The target was the small subunit of an NAD(P)H nitrite reductase from Verrucomicrobiota. The site comprised a strand running from Gly16 to Thr20, a stretch from Gly52 to Val56 that includes Trp55, and nearby residues including Lys60 and Pro66 to Gly69. The binder was a nanobody, numbered here sequentially along its chain, as is the target. All structures and binding outcomes were computational predictions, and none was measured.

Target sequence: MADFTPVIAVSDLVKGQGRTVEIAGKRIAIFNVDDQIYALEDDCPHRGGPLGPGWVTAEKCTVACPLHGWEFDLKTGAGLTVPARPVRTYPVKVVEGKIEVAV

Starting nanobody: QVQLQESGGGLVQAGGSLRLSCAASGRTSSIEFMGWFRQAPGKEREFVAAIDVSSGSTNYADSVKGRFTISRDNAKNTVYLQMNSLKPEDTAVYYCAAAVRLTSTGWKNYWGQGTQVTVSS

Here is the predicted structure of the unmutated complex.
Amino acid sequence: MADFTPVIAVSDLVKGQGRTVEIAGKRIAIFNVDDQIYALEDDCPHRGGPLGPGWVTAEKCTVACPLHGWEFDLKTGAGLTVPARPVRTYPVKVVEGKIEVAV
Amino acid sequence: QVQLQESGGGLVQAGGSLRLSCAASGRTSSIEFMGWFRQAPGKEREFVAAIDVSSGSTNYADSVKGRFTISRDNAKNTVYLQMNSLKPEDTAVYYCAAAVRLTSTGWKNYWGQGTQVTVSS
């Protein structure tokens, strides 16, 4: 089992919010979409733009990079705009009201 | 809290032009990015264009590049989408979006209610 790191309380990431956290030197973007928490690497593969401030389309479960508009599947990291350029996803769980991420 | 209100939609013939506006109100000083998305009937919402509020840098979906221009009036907290050379494929509800900084590492999205653009052939 991967080591899960507590990062923030679920109450600090309400529906429609994104946050960038740092775990073991890696920048991780986390999002709350319909009370499900997703974690992606924060660096968009296009030009390193941050995904934390990205626009989430809840119905698609996707995030759009705010600098370049590239869209990614939040569940899998798959690139919708450029399929050859996905982002890494990270396991997430919620334990006693805290979001934990395995990097 | 940010409210976004789109206007300027309507019916236009193919090859024509429309200019959409999105006025932001509320706590607008924390808006970092503004953009436009669209949703055609039976399709999923897709990215159209974005502007970085501080730098003015713009970005476009490939399907609209060269035809659409996003711009911003800083004094009015309003972004515009100039849509030229319109095609029937551009028919959609257009939504304004804002990414608002809450903290040094946290953001929230806000969306407008949408404005209908219909391009007839």
């Amino acid at each position: 089992m991967a080591d899960f790191t507590p990062v923030i309380a679920v109450s600090d990431l309400v529906k429609g919010q994104g946050r960038t956290v740092e775990i073991a030197g890696k920048r991780i973007a986390i999002f709350n979409v319909d009370d499900q928490i997703y974690a992606l690497e924060d660096d968009c593969p296009h030009r390193g733009g941050p995904l934390g401030p990205g626009w989430v389309t809840a119905e698609k479960c996707t995030v759009a990079c705010p600098l370049h508009g590239w869209e990614f599947d939040l569940k899998t990291g798959a690139g919708l705009t450029v399929p050859a350029r996905p982002v890494r996803t990270y396991p997430v769980k919620v334990v006693e009201g805290k979001i934990e991420v395995a990097v | 809290q940010v409210q976004l209100q789109e206007s300027g939609g309507g019916l236009v013939q193919a090859g024509g032009s429309l200019r959409l506006s999105c006025a932001a109100s509320g706590r607008t000083s924390s808006i970092e990015f503004m953009g436009w998305f669209r949703q055609a009937p039976g399709k999923e919402r897709e990215f159209v264009a974005a502007i970085d509020v501080s730098s003015g840098s713009t970005n476009y979906a490939d399907s609209v590049k060269g035809r659409f221009t996003i711009s911003r009036d800083n004094a009015k907290n309003t972004v515009y989408l100039q849509m030229n050379s319109l095609k029937p494929e551009d028919t959609a509800v257009y939504y304004c979006a804002a990414a608002v900084r809450l903290t040094s590492t946290g953001w929230k999205n806000y969306w407008g209610q949408g404005t209908q653009v219909t391009v007839s052939s």

Each mutant was made from the working design, the best up to that point, and compared with it.

## Positions 35 and 106

The first mutant carried threonine in place of Gly35 in CDR1 and glutamate in place of Gly106 in CDR3. Gly35 had only grazed the target's Trp55, and Gly106 its Gly18 and Arg19. The mutant scored far below the starting design and gave no reliable pose. Either new side chain may have crowded the interface, but their effects could not be separated.

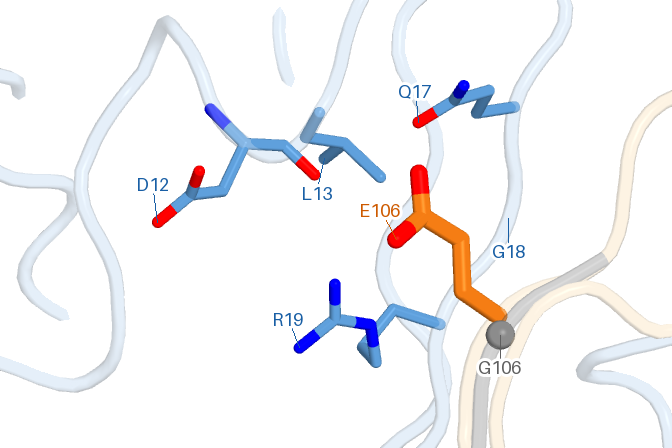
Glutamate at 106, overlaid on the earlier pose near target Gln17, Gly18 and Arg19, with the old side chain gray, the new one orange and target residues blue. Only one of the repeated predictions is pictured each time, with dashes for its possible hydrogen bonds; the text counts only contacts that most of the models share.

## Lysine at 33

Lysine was put in place of Phe33, a CDR1 residue that lay against the target's Pro53, Trp55, Pro66 and Leu67. The result fell far below the working design, with no dependable binding mode. A flexible, charged side chain was probably a poor match for this nonpolar patch.

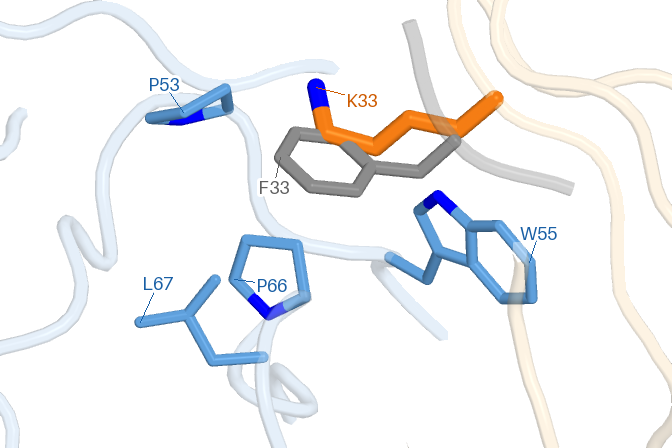
Lysine in place of Phe33, with target Pro53, Trp55, Pro66 and Leu67.

## Arginine at 105

Thr105 in CDR3 formed a backbone-to-backbone hydrogen bond with the target's Thr20. With arginine in its place, the nanobody scored below the working design. That bond survived and the arginine rested against Thr20, but the nanobody's Asn109 lost its backbone bond to target Gly16. A positive charge near the target's Arg19 may have unsettled the loop.

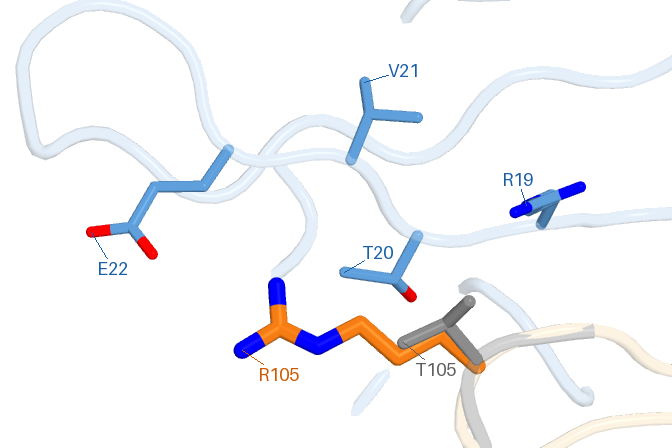
Arginine in place of Thr105, with target Arg19, Thr20 and Glu22.

## Serine at 33

Serine in place of Phe33 removed the ring that contacted the target's Pro53, Trp55, Pro66 and Leu67. This mutant scored far below the working design and could not be placed with confidence. Since serine is uncharged, the two results at 33 together suggested that the loss of nonpolar ring packing mattered.

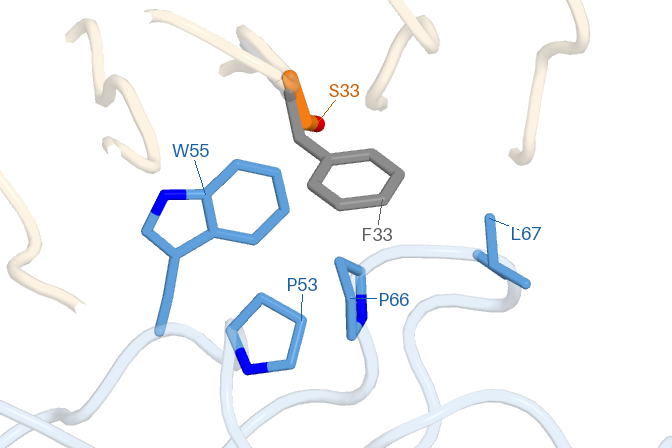
Serine at 33, overlaid on the earlier pose beside target Pro53, Trp55, Pro66 and Leu67.

## Positions 34 and 99

This mutant combined valine in place of Met34 in CDR1 with serine in place of Ala99 in CDR3. The alanine had leaned on the target's Trp55, which the methionine only brushed. The pair scored above the starting design and became the working design.

Val34 remained marginal to the interface, while Ser99 formed a hydrogen bond to the backbone of target Pro53. The nanobody's Phe47 also reached target His68, although its Asn59 and Ala98 lost hydrogen bonds to target His68 and Trp55, respectively. A small hydroxyl side chain finding a backbone partner was a plausible source of the gain, but neither substitution was tested alone.

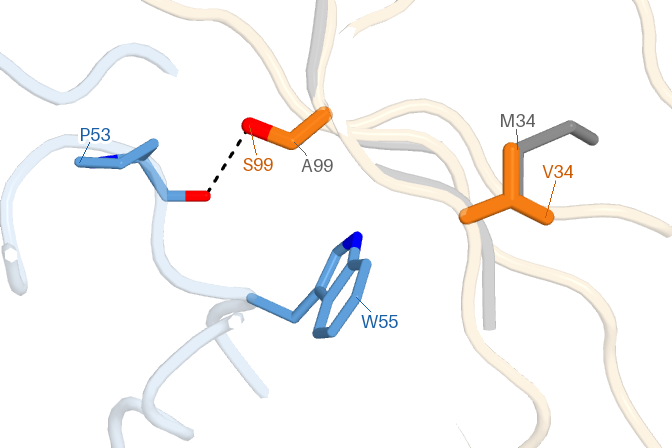
Serine in place of Ala99 and valine in place of Met34, with target Pro53 and Trp55.

## Phenylalanine at 99

Phenylalanine was next tried in place of Ser99, the partner of the target's Pro53 backbone. It scored far below the working design, and no credible pose emerged. The ring could not make the serine's hydrogen bond and was probably too large for a space that had accepted alanine and serine.

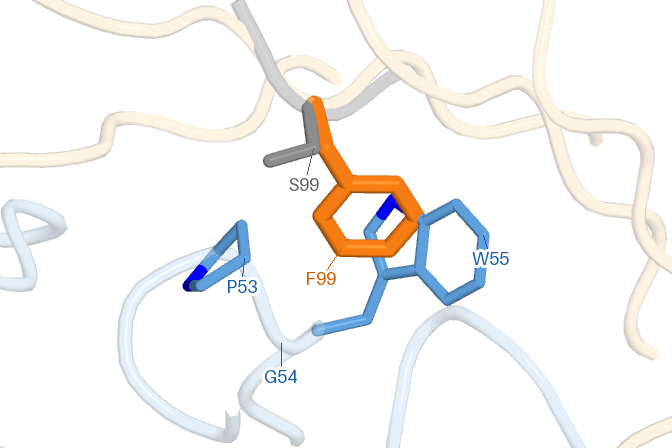
Phenylalanine at 99, overlaid on the earlier pose near target Pro53, Gly54 and Trp55.

## Leucine at 106

Leucine was introduced in place of Gly106, which had made only glancing contact with the target's Gly18 and Arg19. The mutant scored above the working design and replaced it, carrying Val34 and Ser99 forward.

Leu106 lay against the target's Gln17 and Arg19. The nanobody's Thr105 gained a hydrogen bond to Arg19, while its Leu102 drew away from Gln17. Although glutamine and arginine end in polar groups, their stems offer nonpolar surface, which leucine probably covered where glycine could not.

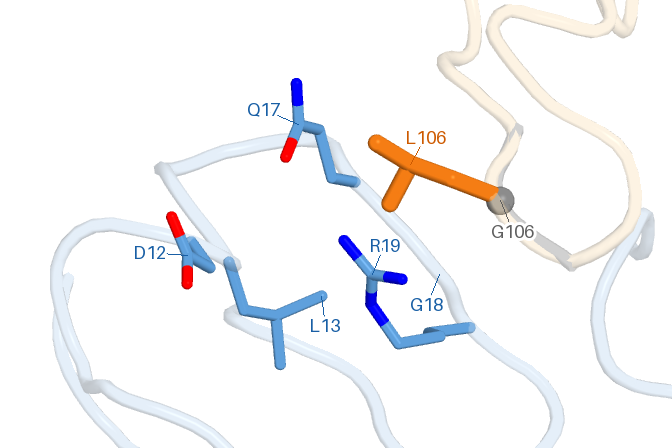
Leucine in place of Gly106, with target Gln17, Gly18 and Arg19.

## Aspartate at 32

Glu32 in CDR1 had no lasting contact with the target. Aspartate in its place scored about level with the working design and was not kept. It too stayed clear of the target, so shortening the acid apparently mattered little. The hydrogen bond from the nanobody's Thr105 to target Arg19 disappeared without evident cost.

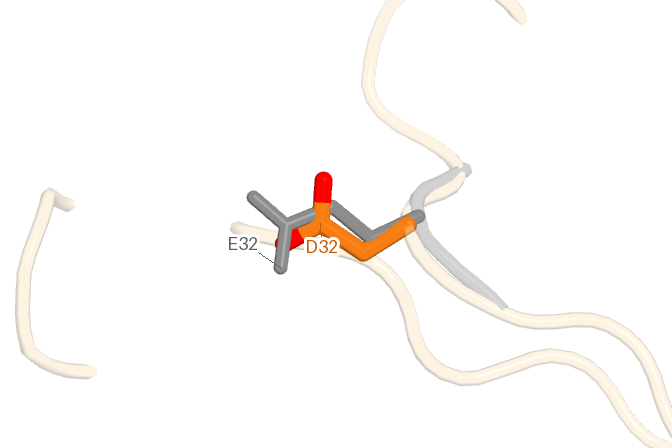
Aspartate in place of Glu32, with no target residue close enough to be drawn.

## Positions 107 and 109

Isoleucine was placed at two CDR3 positions, in place of Trp107 and of Asn109. Trp107 had paired its backbone with the target's Gly18 and covered its Thr20, Gly52 and Pro53. Asn109 had paired likewise with target Gly16, bonded to the backbone at Gly54 and Val56, and touched Trp55.

The double mutant scored far below the working design and lacked a trustworthy pose. Isoleucine offers neither a broad ring nor a hydrogen-bonding amide, so either loss could have been responsible.

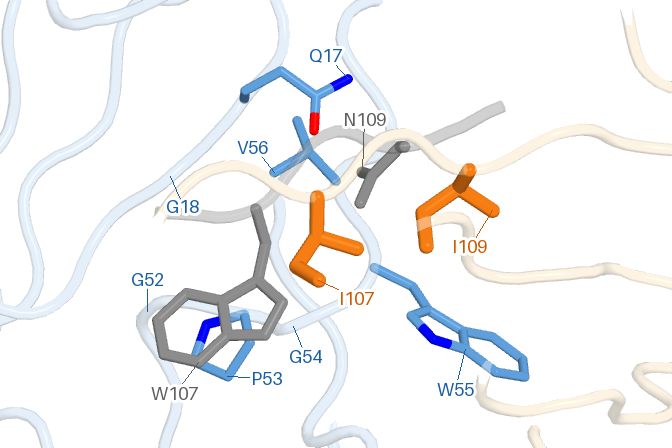
Isoleucine in place of Trp107 and Asn109, with target Gln17, Gly18 and Gly52 to Val56.

## Aspartate at 99

Aspartate in place of Ser99 altered the side chain that bonded to the target's Pro53 backbone. The score was far below that of the working design. Asp99 touched target Pro53 and Trp55 but made no such bond. A carboxylate cannot donate to a backbone carbonyl, and burying its charge was probably costly.

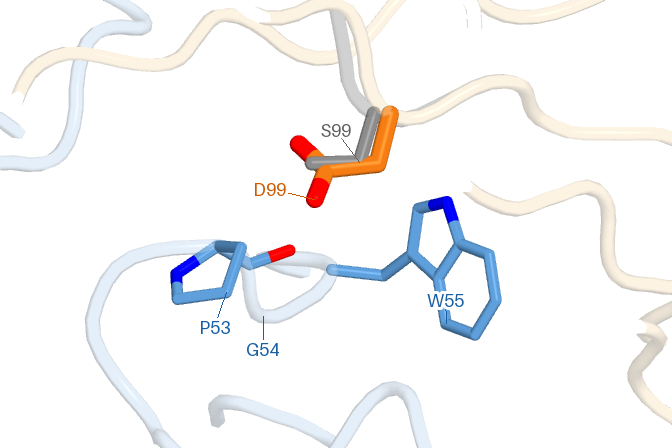
Aspartate in place of Ser99, with target Pro53, Gly54 and Trp55.

## Glutamine at 105

Glutamine was tried in place of Thr105, which now bonded to the target's Arg19 as well as its Thr20 backbone. The mutant scored on a par with the working design, which was retained. Only the backbone pairing remained, again suggesting that the bond to Arg19 was dispensable.

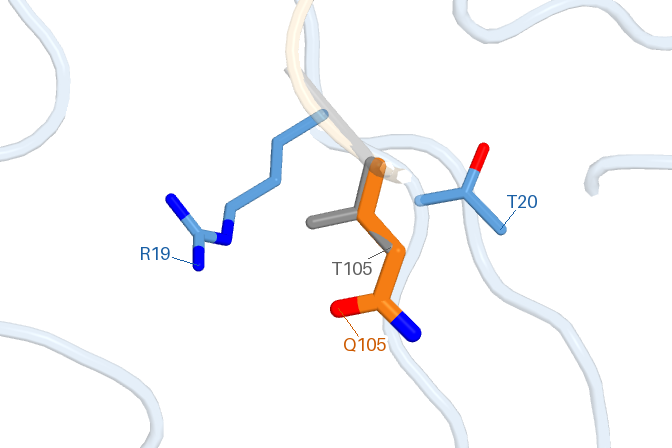
Glutamine in place of Thr105, with target Arg19 and Thr20.

## Isoleucine at 106

Isoleucine in place of Leu106 changed the shape of the side chain resting on the target's Gln17 and Arg19. It scored below the working design. Both contacts persisted, and the nanobody's Leu102 returned to Gln17, so the contacts did not explain the decline. Branching next to the backbone may have suited the loop less well.

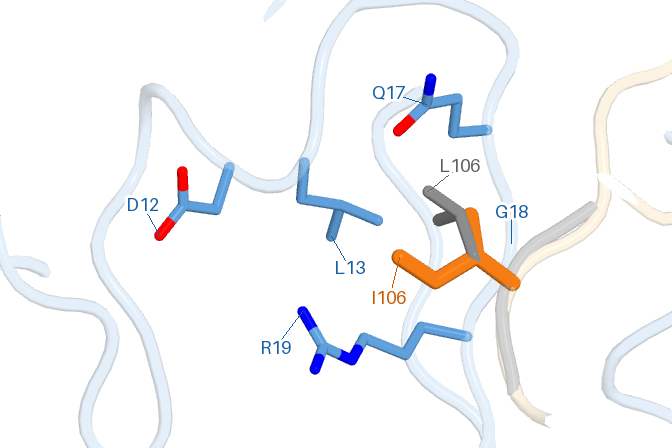
Isoleucine in place of Leu106, with target Gln17, Gly18 and Arg19.

## Positions 59 and 106

Arginine in place of Asn59 in CDR2 was combined with histidine in place of Leu106. Asn59 had touched the target's Leu67 and His68 and, by this stage, bonded to the Leu67 backbone. Leu106 had covered target Gln17 and Arg19.

The combination scored far below the working design. Arg59 kept the packing but lost the hydrogen bond, while His106 touched and bonded to target Arg19 but left Gln17. Poorer coverage at 106 or added bulk and charge at 59 could have contributed.

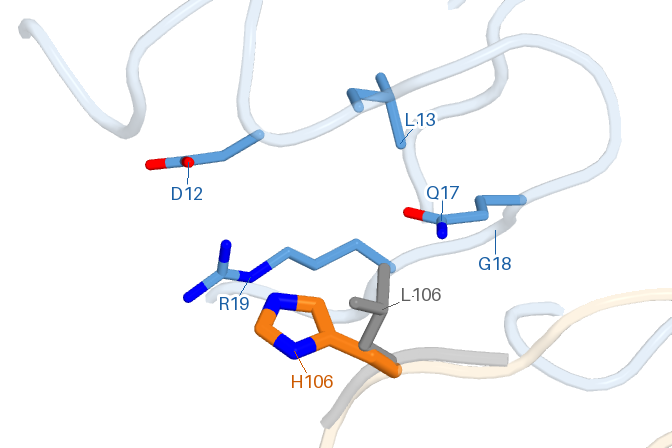
Histidine in place of Leu106, with target Gln17, Gly18 and Arg19.

## Positions 99 and 103

Lysine in place of Ser99 was paired with methionine in place of Thr103, also in CDR3. The serine had bonded to the target's Pro53 backbone, whereas the threonine scarcely reached its Arg19. Scoring far below the working design, the mutant had no convincing pose. Lysine was the likelier cause, given the other large or charged residues tried at 99, but it was not isolated.

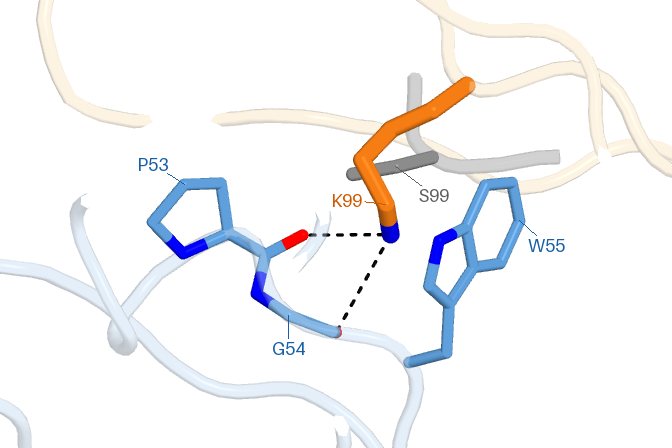
Lysine in place of Ser99, with target Pro53, Gly54 and Trp55.

## Valine at 59

Valine was put in place of Asn59, which met the target's Leu67 and His68 and bonded to the Leu67 backbone. The score was essentially unchanged, and the working design stood. Val59 touched both residues without the hydrogen bond, suggesting that compact packing could suffice there.

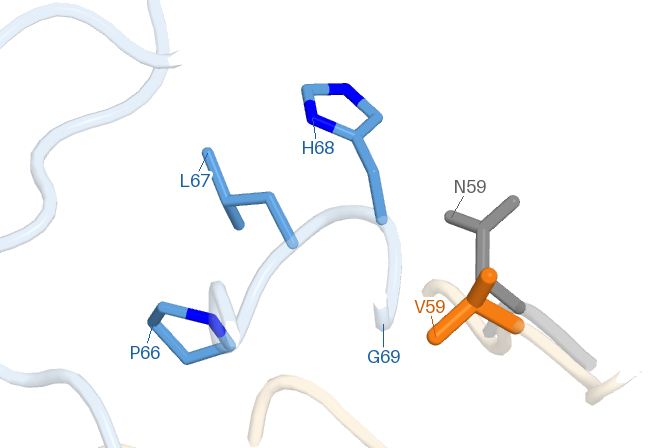
Valine in place of Asn59, with target Pro66, Leu67, His68 and Gly69.

## Positions 33 and 102

This mutant had tyrosine in place of Phe33 and isoleucine in place of Leu102 in CDR3. Phe33 had contacted the target's Pro53, Trp55, Pro66 and Leu67, while Leu102 only skimmed its Gln17. The pair scored about the same as the working design and was not adopted. Tyr33 retained all those contacts, and Ile102 made no persistent one. Unlike lysine and serine, tyrosine preserved the ring that this patch seemed to require.

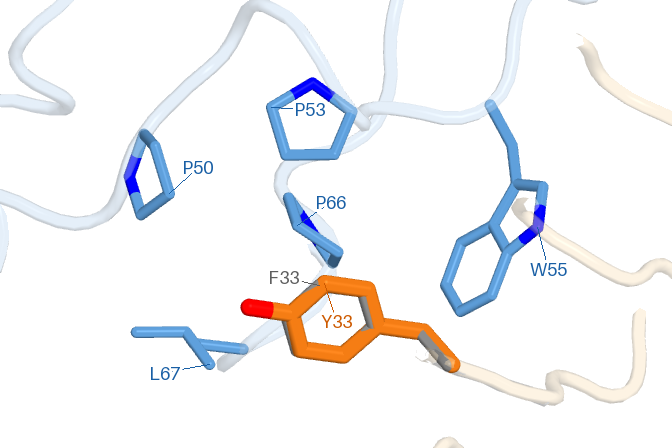
Tyrosine in place of Phe33, with target Pro53, Trp55, Pro66 and Leu67.

## Positions 99 and 105

Valine in place of Ser99 accompanied glutamine in place of Thr105. The serine had bonded to the target's Pro53, and the threonine to its Arg19 and Thr20. Together the substitutions scored below the working design.

Val99 rested on target Pro53 and Trp55 without a hydrogen bond, and Gln105 kept the Thr20 pairing but not the Arg19 bond. Because glutamine alone had been neutral, the decline probably came from valine, which is bulkier than serine and lacks its hydroxyl.

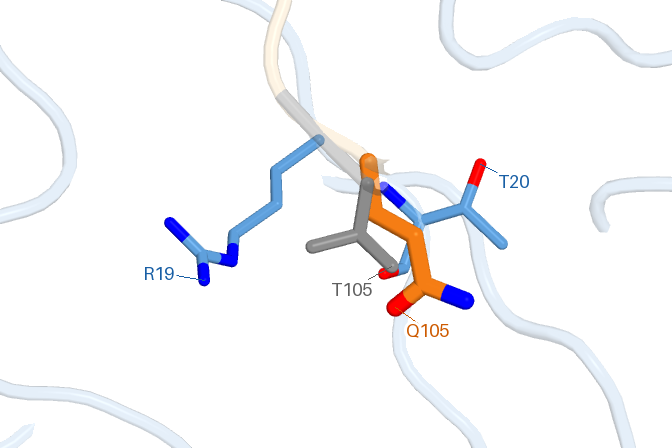
Glutamine in place of Thr105, with target Arg19 and Thr20.

## Leucine at 59

Leucine in place of Asn59 removed the amide beside the target's Leu67 and His68. This mutant scored below the working design. Leu59 touched both residues, but the bond to the Leu67 backbone was lost, as was contact between the nanobody's Phe47 and target His68. Valine had lost both without penalty, so leucine's longer shape may have been the difficulty.

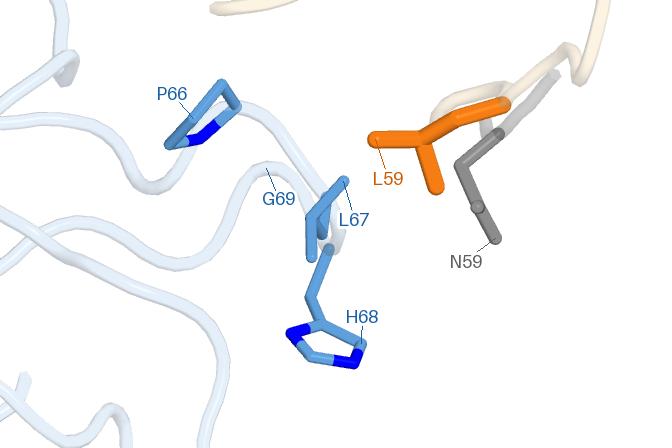
Leucine in place of Asn59, with target Pro66, Leu67, His68 and Gly69.

## What the predictions favored

The best design carried valine in place of Met34, serine in place of Ala99 and leucine in place of Gly106. It scored above the starting nanobody, and its interface was predicted with confidence.

Final nanobody: QVQLQESGGGLVQAGGSLRLSCAASGRTSSIEFVGWFRQAPGKEREFVAAIDVSSGSTNYADSVKGRFTISRDNAKNTVYLQMNSLKPEDTAVYYCAASVRLTSTLWKNYWGQGTQVTVSS

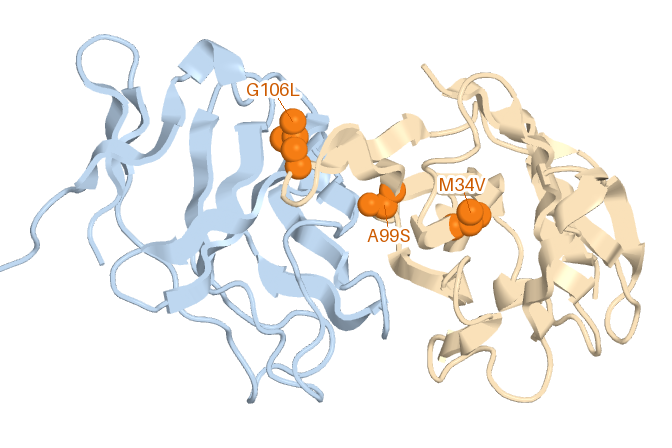
The final complex, with the target pale blue, the nanobody pale orange and the side chains that differ from the start as orange spheres.

In the model, the target's Trp55 was surrounded by the nanobody's Phe33, Phe37, Ala50, Ala97, Asn109 and Trp111. The CDR3 backbone at 105, 107 and 109 paired with target Thr20, Gly18 and Gly16, respectively. Framework residues Glu44 and Arg45 met target Lys60, though they were never varied.

The predictions favored an aromatic ring at nanobody position 33, a small residue at 99, preferably serine, and leucine at 106 over the target's Gln17 and Arg19. They also favored keeping Trp107 and Asn109, which were tested only together. Asparagine or valine served at 59, and threonine or glutamine at 105. The choices to avoid were lysine or serine at 33, bulk or charge at 99, arginine at 105, isoleucine at 106 and leucine at 59.